Researcher: The surface this antibody Fv covers is a patch of loops, edged by a short helix, on the Escherichia coli inhibitor of vertebrate lysozyme.

The target sequence: QDDLTISSLAKGETTKAAFNQMVQGHKLPAWVMKGGTYTPAQTVTLGDETYQVMSACKPHDCGSQRIAVMWSEKSNQMTGLFSTIDEKTSQEKLTWLNVNDALSIDGKTVLFAALTGSLENHPDGFNFK

The starting binder: VH: QVQLQESGPGLVKPSETLSLTCTVSGFSVSRSDLHWVRQAPGKGLEWLGVIYQDGPTDYNTPFTSRLTISVDTSKNQFSLKLSSVTAADTAVYYCARSKRQGIDHWGQGTLVTVSS VL: EIVLTQSPDFQSVTPKEKVTITCRASQSVEDDLHWYQQKPDQSPKLLIKHASELASGIPSRFSGSGSGTDFTLTINSLEAEDAATYYCQQTDFTVSTFGQGTKLEIK

Folding the sequences together gives this model.
């Protein structure tokens, strides 16, 4: 019945606290919670831990605002990457969500790949050990 | 210059699949959001759906089970397939392009009649 | 589903007068509301995007205002060529909708 989506994590009984912690200190646009345009979640394994990776974009404006989220059900760890592109300058601003110095380069690579569509196009290419 | 042109059969039998192609020039189908909108004779505009430049689609609720929008980047075309048509699907069909939500270019429209 | 209700459905107007058309959304669509003009036997043409941004090539007599649920399209000095049907469209939700249309005719 229910797709696994960023908005479903934001609203879920067991996941909303982790989501709120992930976005703490950032003002994200309303469409993230309301529900954006999304594709099916992808499973990625980093080391010994499996993550669900999701992306969504602003309805009817996917070229300007996008978000990716990486979630481990086992640890309930949730990290993200939010992107905006300025219409006039074409400059991209990236906001990393709940990403600290301990998050590996592999995790950041997966988030960026999800944001850009590379993960969807190469689903087996981002399982790093 | 940006141009969009619909093509396809003007007459489709009930229960069959309506299939239309939009050929575009002046921009790449892979860099724009692409829409189908229809207008029954004497009626208003009805949004059918969109395929975004990066691949996702959104469809109007009544059409989710029978509408497919797809892109052929090698031919710079996108298409509509609407299955199980009835007389209620008789309309002028427009293909269209949007940037940042506004639909700024429209095809000329093609009338499709669903009749025995 | 977001319903957009336009008023009036039809208006017969005198050239050079000010014309106002409204669009009311059943829920807030923020400023993701766009206006189109469709002349008989022609494709729609974008007039206003994001409630108030005039589209390229559109005469300055057209303007738009509003946010949330209540929006207005204004034609400050109507010209004969403005006889057409006008539609609003929201794109704040993944399923986009159009208003039912407002037909303007010249007296």
């Amino acid at each position: 019945q229910d797709d696994l989506t960023i908005s479903s994590l934001a609203k879920g009984e067991t996941t909303k606290a982790a989501f709120n912690q992930m976005v703490q200190g950032h003002k994200l646009p309303a469409w993230v919670m309301k529900g954006g345009t999304y594709t099916p979640a992808q499973t990625v394994t980093l080391g010994d831990e499996t993550y669900q990776v999701m992306s969504a974009c602003k309805p009817h404006d996917c070229g300007s605002q996008r978000i990716a989220v990486m979630w481990s059900e086992k640890s309930n760890q949730m990290t993200g990457l939010f992107s905006t592109i300025d219409e006039k300058t074409s400059q991209e601003k990236l906001t990393w969500l709940n990403v600290n110095d301990a998050l590996s380069i592999d995790g950041k690579t997966v988030l960026f790949a999800a944001l850009t569509g590379s993960l969807e196009n190469h689903p087996d290419g981002f399982n790093f050990k | 210059q940006v141009q969009l042109q619909e093509s396809g059969p003007g007459l489709v039998k009930p229960s069959e699949t309506l299939s239309l192609t939009c050929t575009v020039s002046g921009f790449s189908v892979s860099r724009s959001d692409l829409h189908w909108v229809r207008q029954a004779p004497g009626k208003g505009l009805e949004w059918l759906g969109v395929i975004y430049q990066d691949g996702p689609t959104d469809y109007n609720t009544p059409f989710t089970s029978r509408l497919t929008i797809s892109v052929d980047t090698s031919k710079n075309q996108f298409s509509l397939k609407l299955s199980s048509v009835t007389a209620a699907d008789t309309a002028v069909y427009y293909c269209a392009r949007s940037k940042r939500q506004g639909i700024d270019h429209w095809g000329q429209g093609t009338l499709v009649t669903v009749s025995s | 589903e977001i319903v957009l209700t336009q008023s009036p459905d039809f208006q017969s107007v005198t050239p050079k007068e000010k014309v106002t058309i409204t669009c009311r959304a059943s829920q807030s669509v923020e400023d993701d509301l766009h206006w189109y003009q469709q002349k008989p036997d022609q494709s729609p043409k974008l007039l206003i995007k994001h409630a108030s941004e005039l589209a390229s090539g559109i005469p300055s007599r057209f303007s738009g205002s509003g946010s949330g649920t209540d929006f207005t399209l204004t034609i400050n000095s109507l010209e004969a060529e403005d006889a057409a049907t006008y539609y609003c469209q929201q794109t704040d939700f993944t399923v986009s909708t159009f208003g039912q249309g407002t037909k303007l005719e010249i007296k």

How do they meet?

Modeller: Every structure and outcome here is computed, with no affinity measurement behind it. HC and LC mark the binder's heavy and light chains, each numbered sequentially rather than by an antibody scheme. Residues without a chain label are the target's.

Target H60 sits among HC W47, HC Y52, HC Q101 and LC T91, and hydrogen-bonds to the backbone of LC F93 and LC T94. Around it, HC R100 forms salt bridges with D61 and E87, HC D54 with R66, and LC D92 with K34.

Researcher: Will the target be bound less tightly after HC D58→Y, HC R100→Y and HC Q101→Y?

Modeller: Yes, far less tightly, by prediction. In the starting design, HC D58 in CDR-H2 hydrogen-bonds to T37, while in CDR-H3, HC R100 holds its acidic partners and HC Q101 bonds to the backbone of P59 and H60. The mutant has no reliable placement, so its contacts are unknown and no single tyrosine can be blamed.

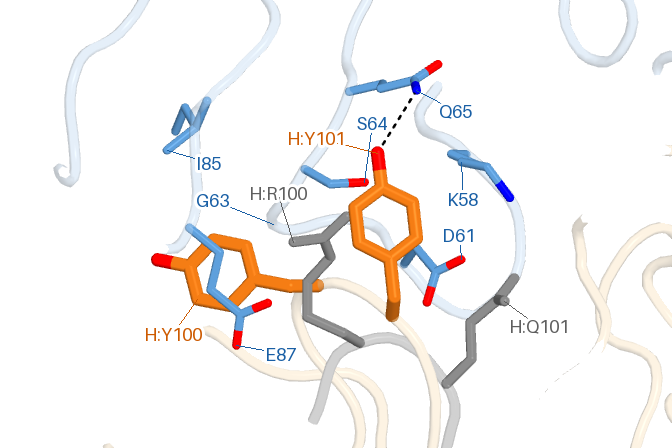
HC R100→Y and HC Q101→Y near target D61, S64 and E87, with old side chains gray, new ones orange and target residues blue. These views use one predicted model apiece and draw its polar contacts as dashes; the text follows the consensus of the predictions, so the two can differ.

Researcher: I'm thinking about LC T94→P. Is it worth it?

Modeller: Not for binding; no change is expected. Proline at this CDR-L3 position rests against P59 and keeps the backbone hydrogen bond to H60, so the threonine hydroxyl seems dispensable. Elsewhere, LC D32 gains a salt bridge to K58 and HC D58 loses its packing against T37.

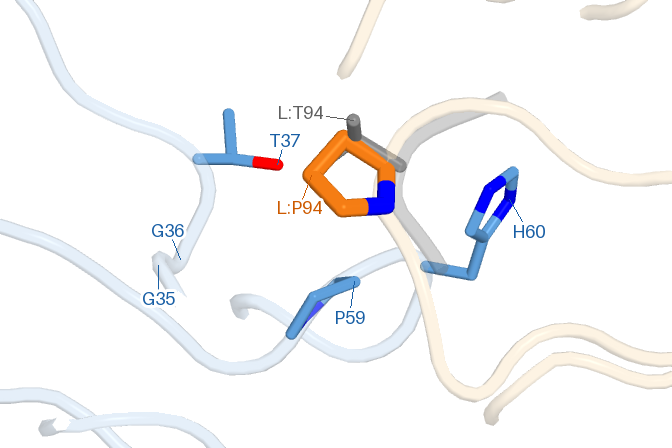
LC T94→P beside target G36, P59 and H60.

Researcher: Does HC R100→Y alone strengthen or weaken the complex?

Modeller: It is predicted to do neither. Tyrosine still lies against S64 and E87 but cannot form the salt bridges to D61 and E87. Some CDR-H2 contacts also go, including the HC D54 bridge to R66, while LC D32 pairs with K58. Positive charge here appears less essential than those bridges suggest.

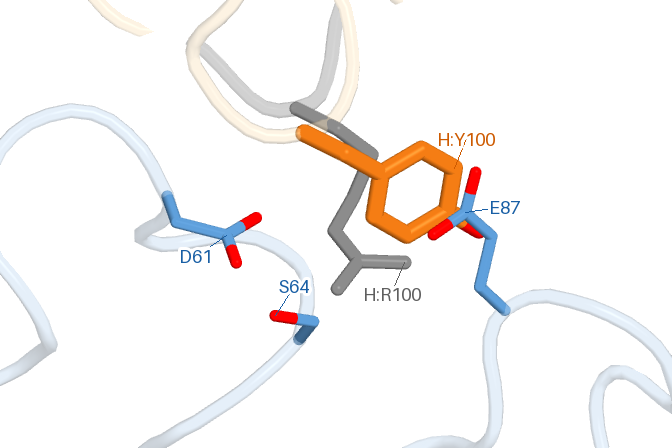
HC R100→Y with target D61, S64 and E87.

Researcher: Would HC R100→K, LC D32→E and LC T94→E raise or lower binding relative to the incumbent, our best design so far?

Modeller: Lower it sharply, the prediction says. The incumbent has HC R100 bridging to D61 and E87, LC D32 in CDR-L1 grazing K58, and LC T94 against P59. The mutant's pose is too uncertain to read. A carboxylate beside the nonpolar ring of P59 could be costly, but that substitution is not isolated.

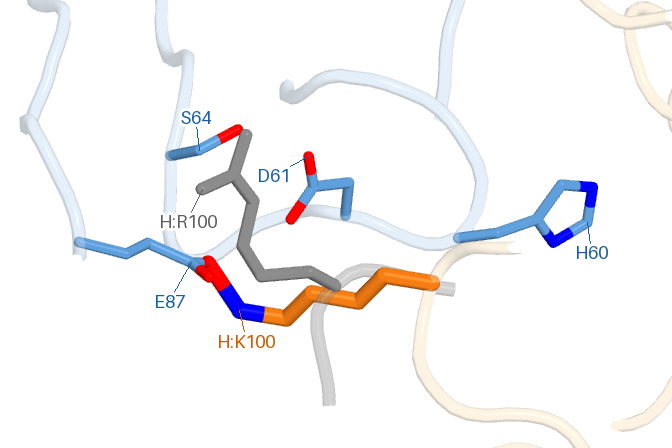
HC R100→K near target H60, D61 and E87.

Researcher: Will the grip be looser after LC D32→W, LC T91→Q and LC F93→Y?

Modeller: Yes, it is expected to be much looser. Beforehand, LC T91 touches H60, LC F93 lies along K34, and LC D32 hardly reaches K58. Each replacement is larger, so crowding is plausible, though no dependable bound arrangement emerges to show it.

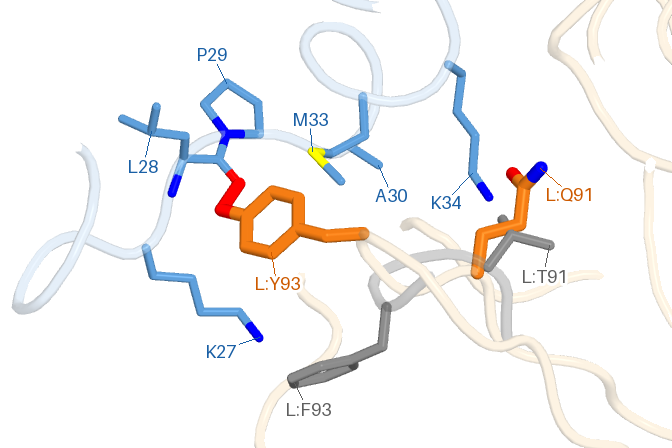
LC F93→Y and LC T91→Q, with the old binder overlaid on the new pose, near target A30, M33 and K34.

Researcher: Is LC D92→Y worth making?

Modeller: Not for binding, which is predicted to stay about level. This CDR-L3 residue trades its salt bridge with K34 for packing and a backbone hydrogen bond to the same lysine. The heavy chain loses its bridges to R66 and D61, so gains and losses may cancel.

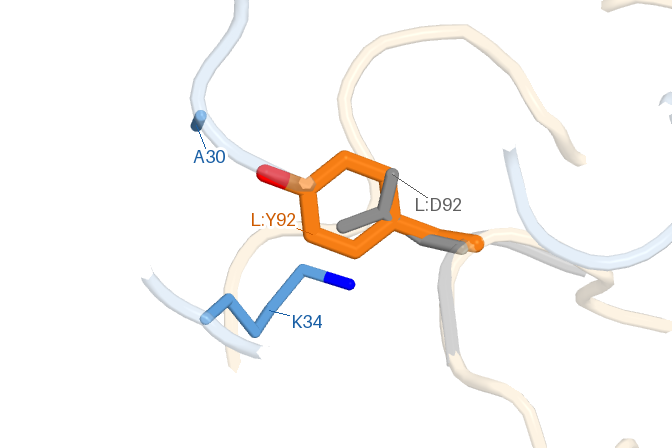
LC D92→Y beside target A30 and K34.

Researcher: Do HC D58→Y and LC D32→E strengthen or weaken the complex?

Modeller: They weaken it, as modelled. HC Y58 still touches T37, but hydrogen-bonds to the backbone of Y38 instead. The longer LC E32 reaches K58 for a salt bridge, and other contacts appear too. However, LC F93 comes away from K34 and LC T94 from P59, which may outweigh those additions.

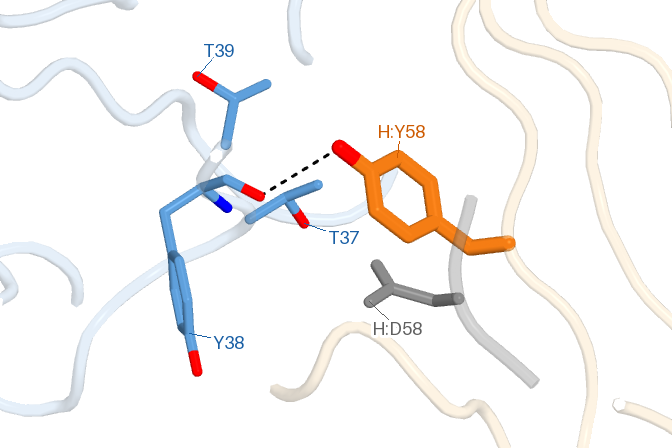
HC D58→Y with target T37, Y38 and T39.

Researcher: Would LC T94→V be expected to raise or lower binding?

Modeller: Lower it, most likely, going by the prediction. Valine replaces a hydroxyl with a methyl, keeps the P59 and H60 contacts and adds packing against G36. CDR-L1 gains bonds to K34 and K58, while HC D58 loses packing against T37. These contacts don't explain the drop.

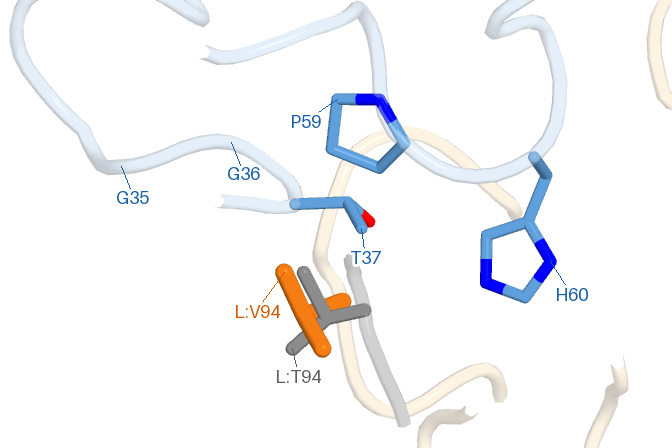
LC T94→V beside target G36, P59 and H60.

Researcher: Will the target be held less tightly after LC D92→E?

Modeller: No, slightly more tightly, by prediction. Glutamate keeps the salt bridge to K34 and, being a methylene longer, also packs against it. In CDR-L1, the LC S28 backbone now bonds to K34, and LC E30 pairs with that lysine and touches A30. Charge with extra reach seems to suit this helix. This mutant becomes the incumbent.

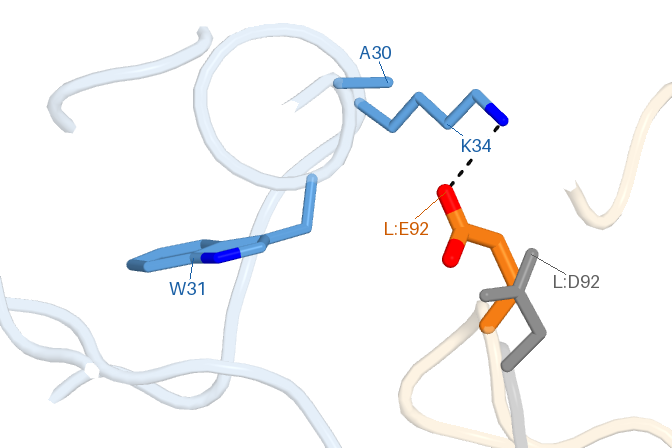
LC D92→E with target A30, W31 and K34.

Researcher: What about HC R100→K, LC E92→Y and LC V95→S? Are they worth it?

Modeller: Not for binding; little change is expected. HC K100 touches E87 without arginine's salt bridges, LC Y92 swaps its K34 bridge for a backbone hydrogen bond, and LC position 95 has no lasting contact either way. HC P56 gains packing against T39, while HC Q101 and CDR-L1 lose some contacts. Why the losses cost so little is unclear.

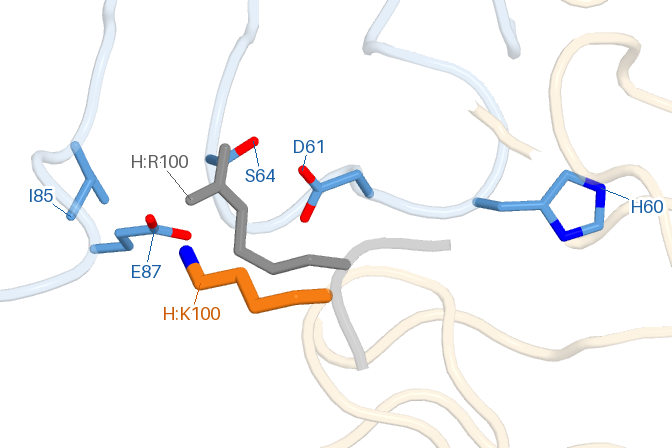
HC R100→K near target D61, I85 and E87.

Researcher: Do HC Q101→I and LC F93→D make the complex stronger or weaker?

Modeller: Far weaker, as computed. Isoleucine lacks the amide through which HC Q101 bonds to the P59 backbone, and aspartate removes the LC F93 ring lying along K34. Either could matter, and the mutant cannot be positioned with confidence.

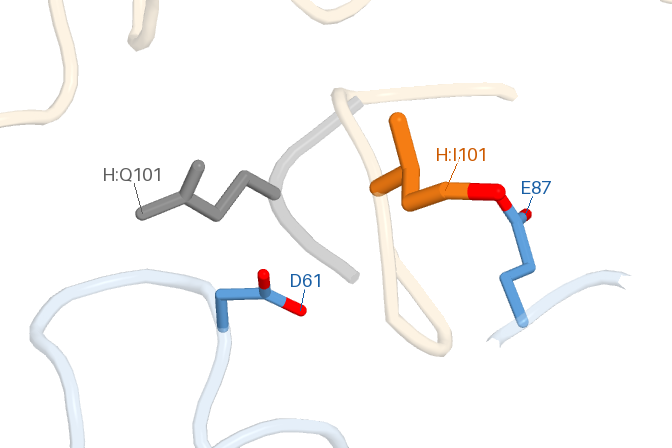
HC Q101→I, with the old binder overlaid on the new pose, near target D61 and E87.

Researcher: Against the incumbent, would LC V95→I raise or lower binding?

Modeller: It is expected to lower it. Neither side chain steadily touches the target. Yet HC Y52 loses its packing against T37 and C62 and its bond to the H60 backbone, while LC T94 gains a bond to the G36 backbone. The extra bulk may disturb the site indirectly.

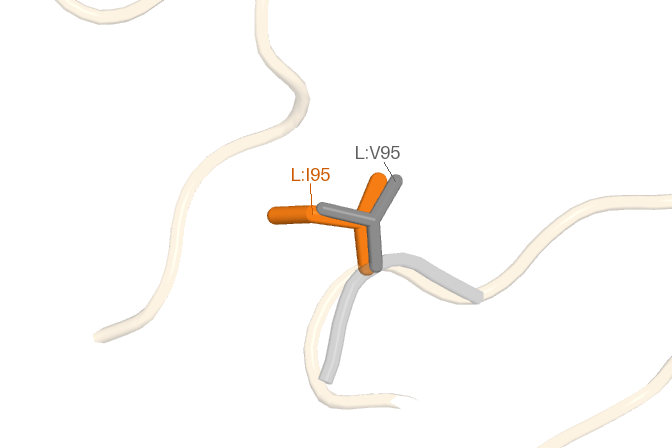
LC V95→I, with no target residue near enough to draw.

Researcher: Will binding be less tight after HC H35→N and LC F93→L?

Modeller: No, slightly tighter in the prediction. HC H35 in CDR-H1 only brushes H60, and asparagine makes no lasting contact. LC L93 keeps the backbone bond to H60 but leaves K34, and the CDR-L1 contacts with A30 and K34 go too. The contacts don't account for the gain. Both substitutions enter the incumbent.

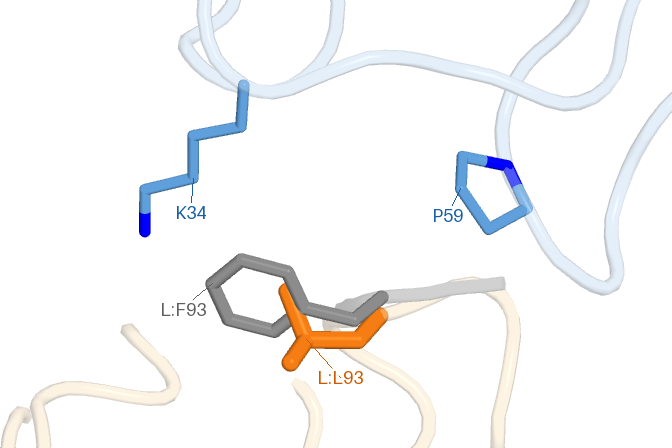
LC F93→L with target K34 and P59.

Researcher: I'm considering HC P56→I, LC L93→F and LC T94→P. Are they worthwhile?

Modeller: Probably, yes; a gain in binding is predicted. In the incumbent's CDR-H2, HC P56 only skims T37 and T39, whereas isoleucine settles against T39. The restored LC F93 lies along K34 again, and the CDR-L1 contacts with A30 and K34 return. LC P94 keeps the P59 and H60 contacts, while HC Y52 loses its hydrogen bond to T37. Better nonpolar packing may explain the gain, but no substitution earns the credit alone. All three are carried forward.

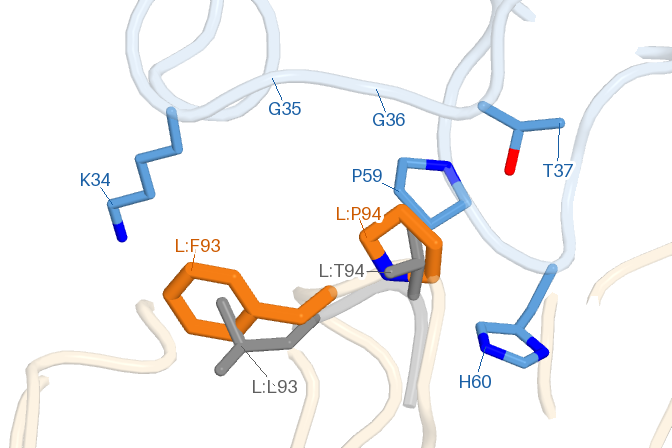
LC T94→P and LC L93→F beside target K34, P59 and H60.

Researcher: Do HC D54→G and LC E92→Y strengthen or weaken the complex?

Modeller: They are predicted to weaken it. Glycine removes the CDR-H2 salt bridge to R66, and LC Y92 rests against A30 and K34 without pairing charges. CDR-H3 contacts also shift from D61 toward I85 and E87. Since LC Y92 is tolerated in earlier mutants, suspicion falls on the glycine, though the background differs. The incumbent stays.

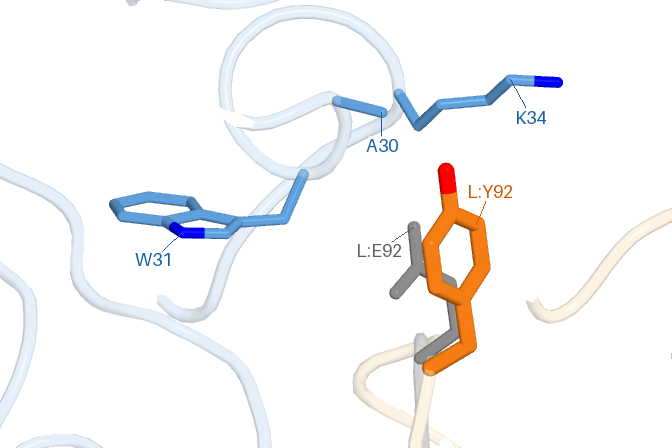
LC E92→Y with target A30, W31 and K34.

Researcher: Which design comes out best overall?

Modeller: The one carrying HC H35→N, HC P56→I, LC D92→E and LC T94→P. It is predicted to bind far better than the start, with a confidently modelled interface.

Its sequence: VH: QVQLQESGPGLVKPSETLSLTCTVSGFSVSRSDLNWVRQAPGKGLEWLGVIYQDGITDYNTPFTSRLTISVDTSKNQFSLKLSSVTAADTAVYYCARSKRQGIDHWGQGTLVTVSS VL: EIVLTQSPDFQSVTPKEKVTITCRASQSVEDDLHWYQQKPDQSPKLLIKHASELASGIPSRFSGSGSGTDFTLTINSLEAEDAATYYCQQTEFPVSTFGQGTKLEIK

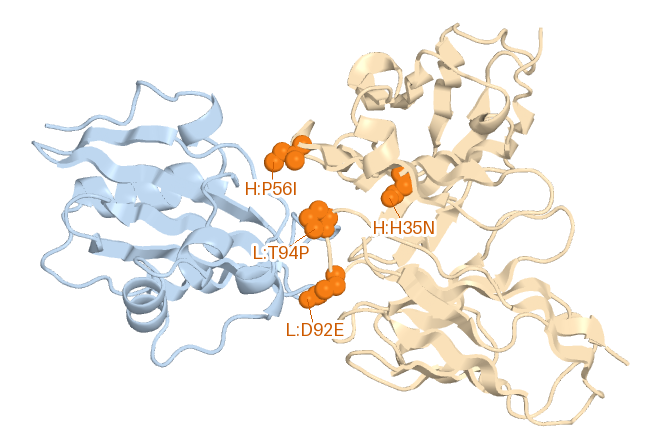
The whole final complex, target pale blue and binder pale orange, with side chains that differ from the start as orange spheres.

Researcher: What does this target want from a binder?

Modeller: The predictions favor enclosing H60 with aromatic HC W47 and HC Y52, polar HC Q101, small LC T91 and the CDR-L3 backbone. At K34 they favor charge plus packing, from LC E92, LC E30 and LC F93, although LC position 92 tolerates tyrosine, and leucine serves at LC position 93 alongside HC N35.

The best design also places nonpolar HC I56 against T39 and LC P94 against P59, with acidic HC D54, HC D58 and LC D32 facing R66, T37 and K58 respectively. HC R100 complements D61 and E87, but appears replaceable.

The predictions disfavor valine at LC position 94 and isoleucine at LC position 95. They also disfavor combinations that replace HC Q101, enlarge LC T91, put glutamate at LC position 94 or remove either CDR-H2 aspartate, though individual blame there is uncertain. Added contacts alone do not ensure better predicted binding.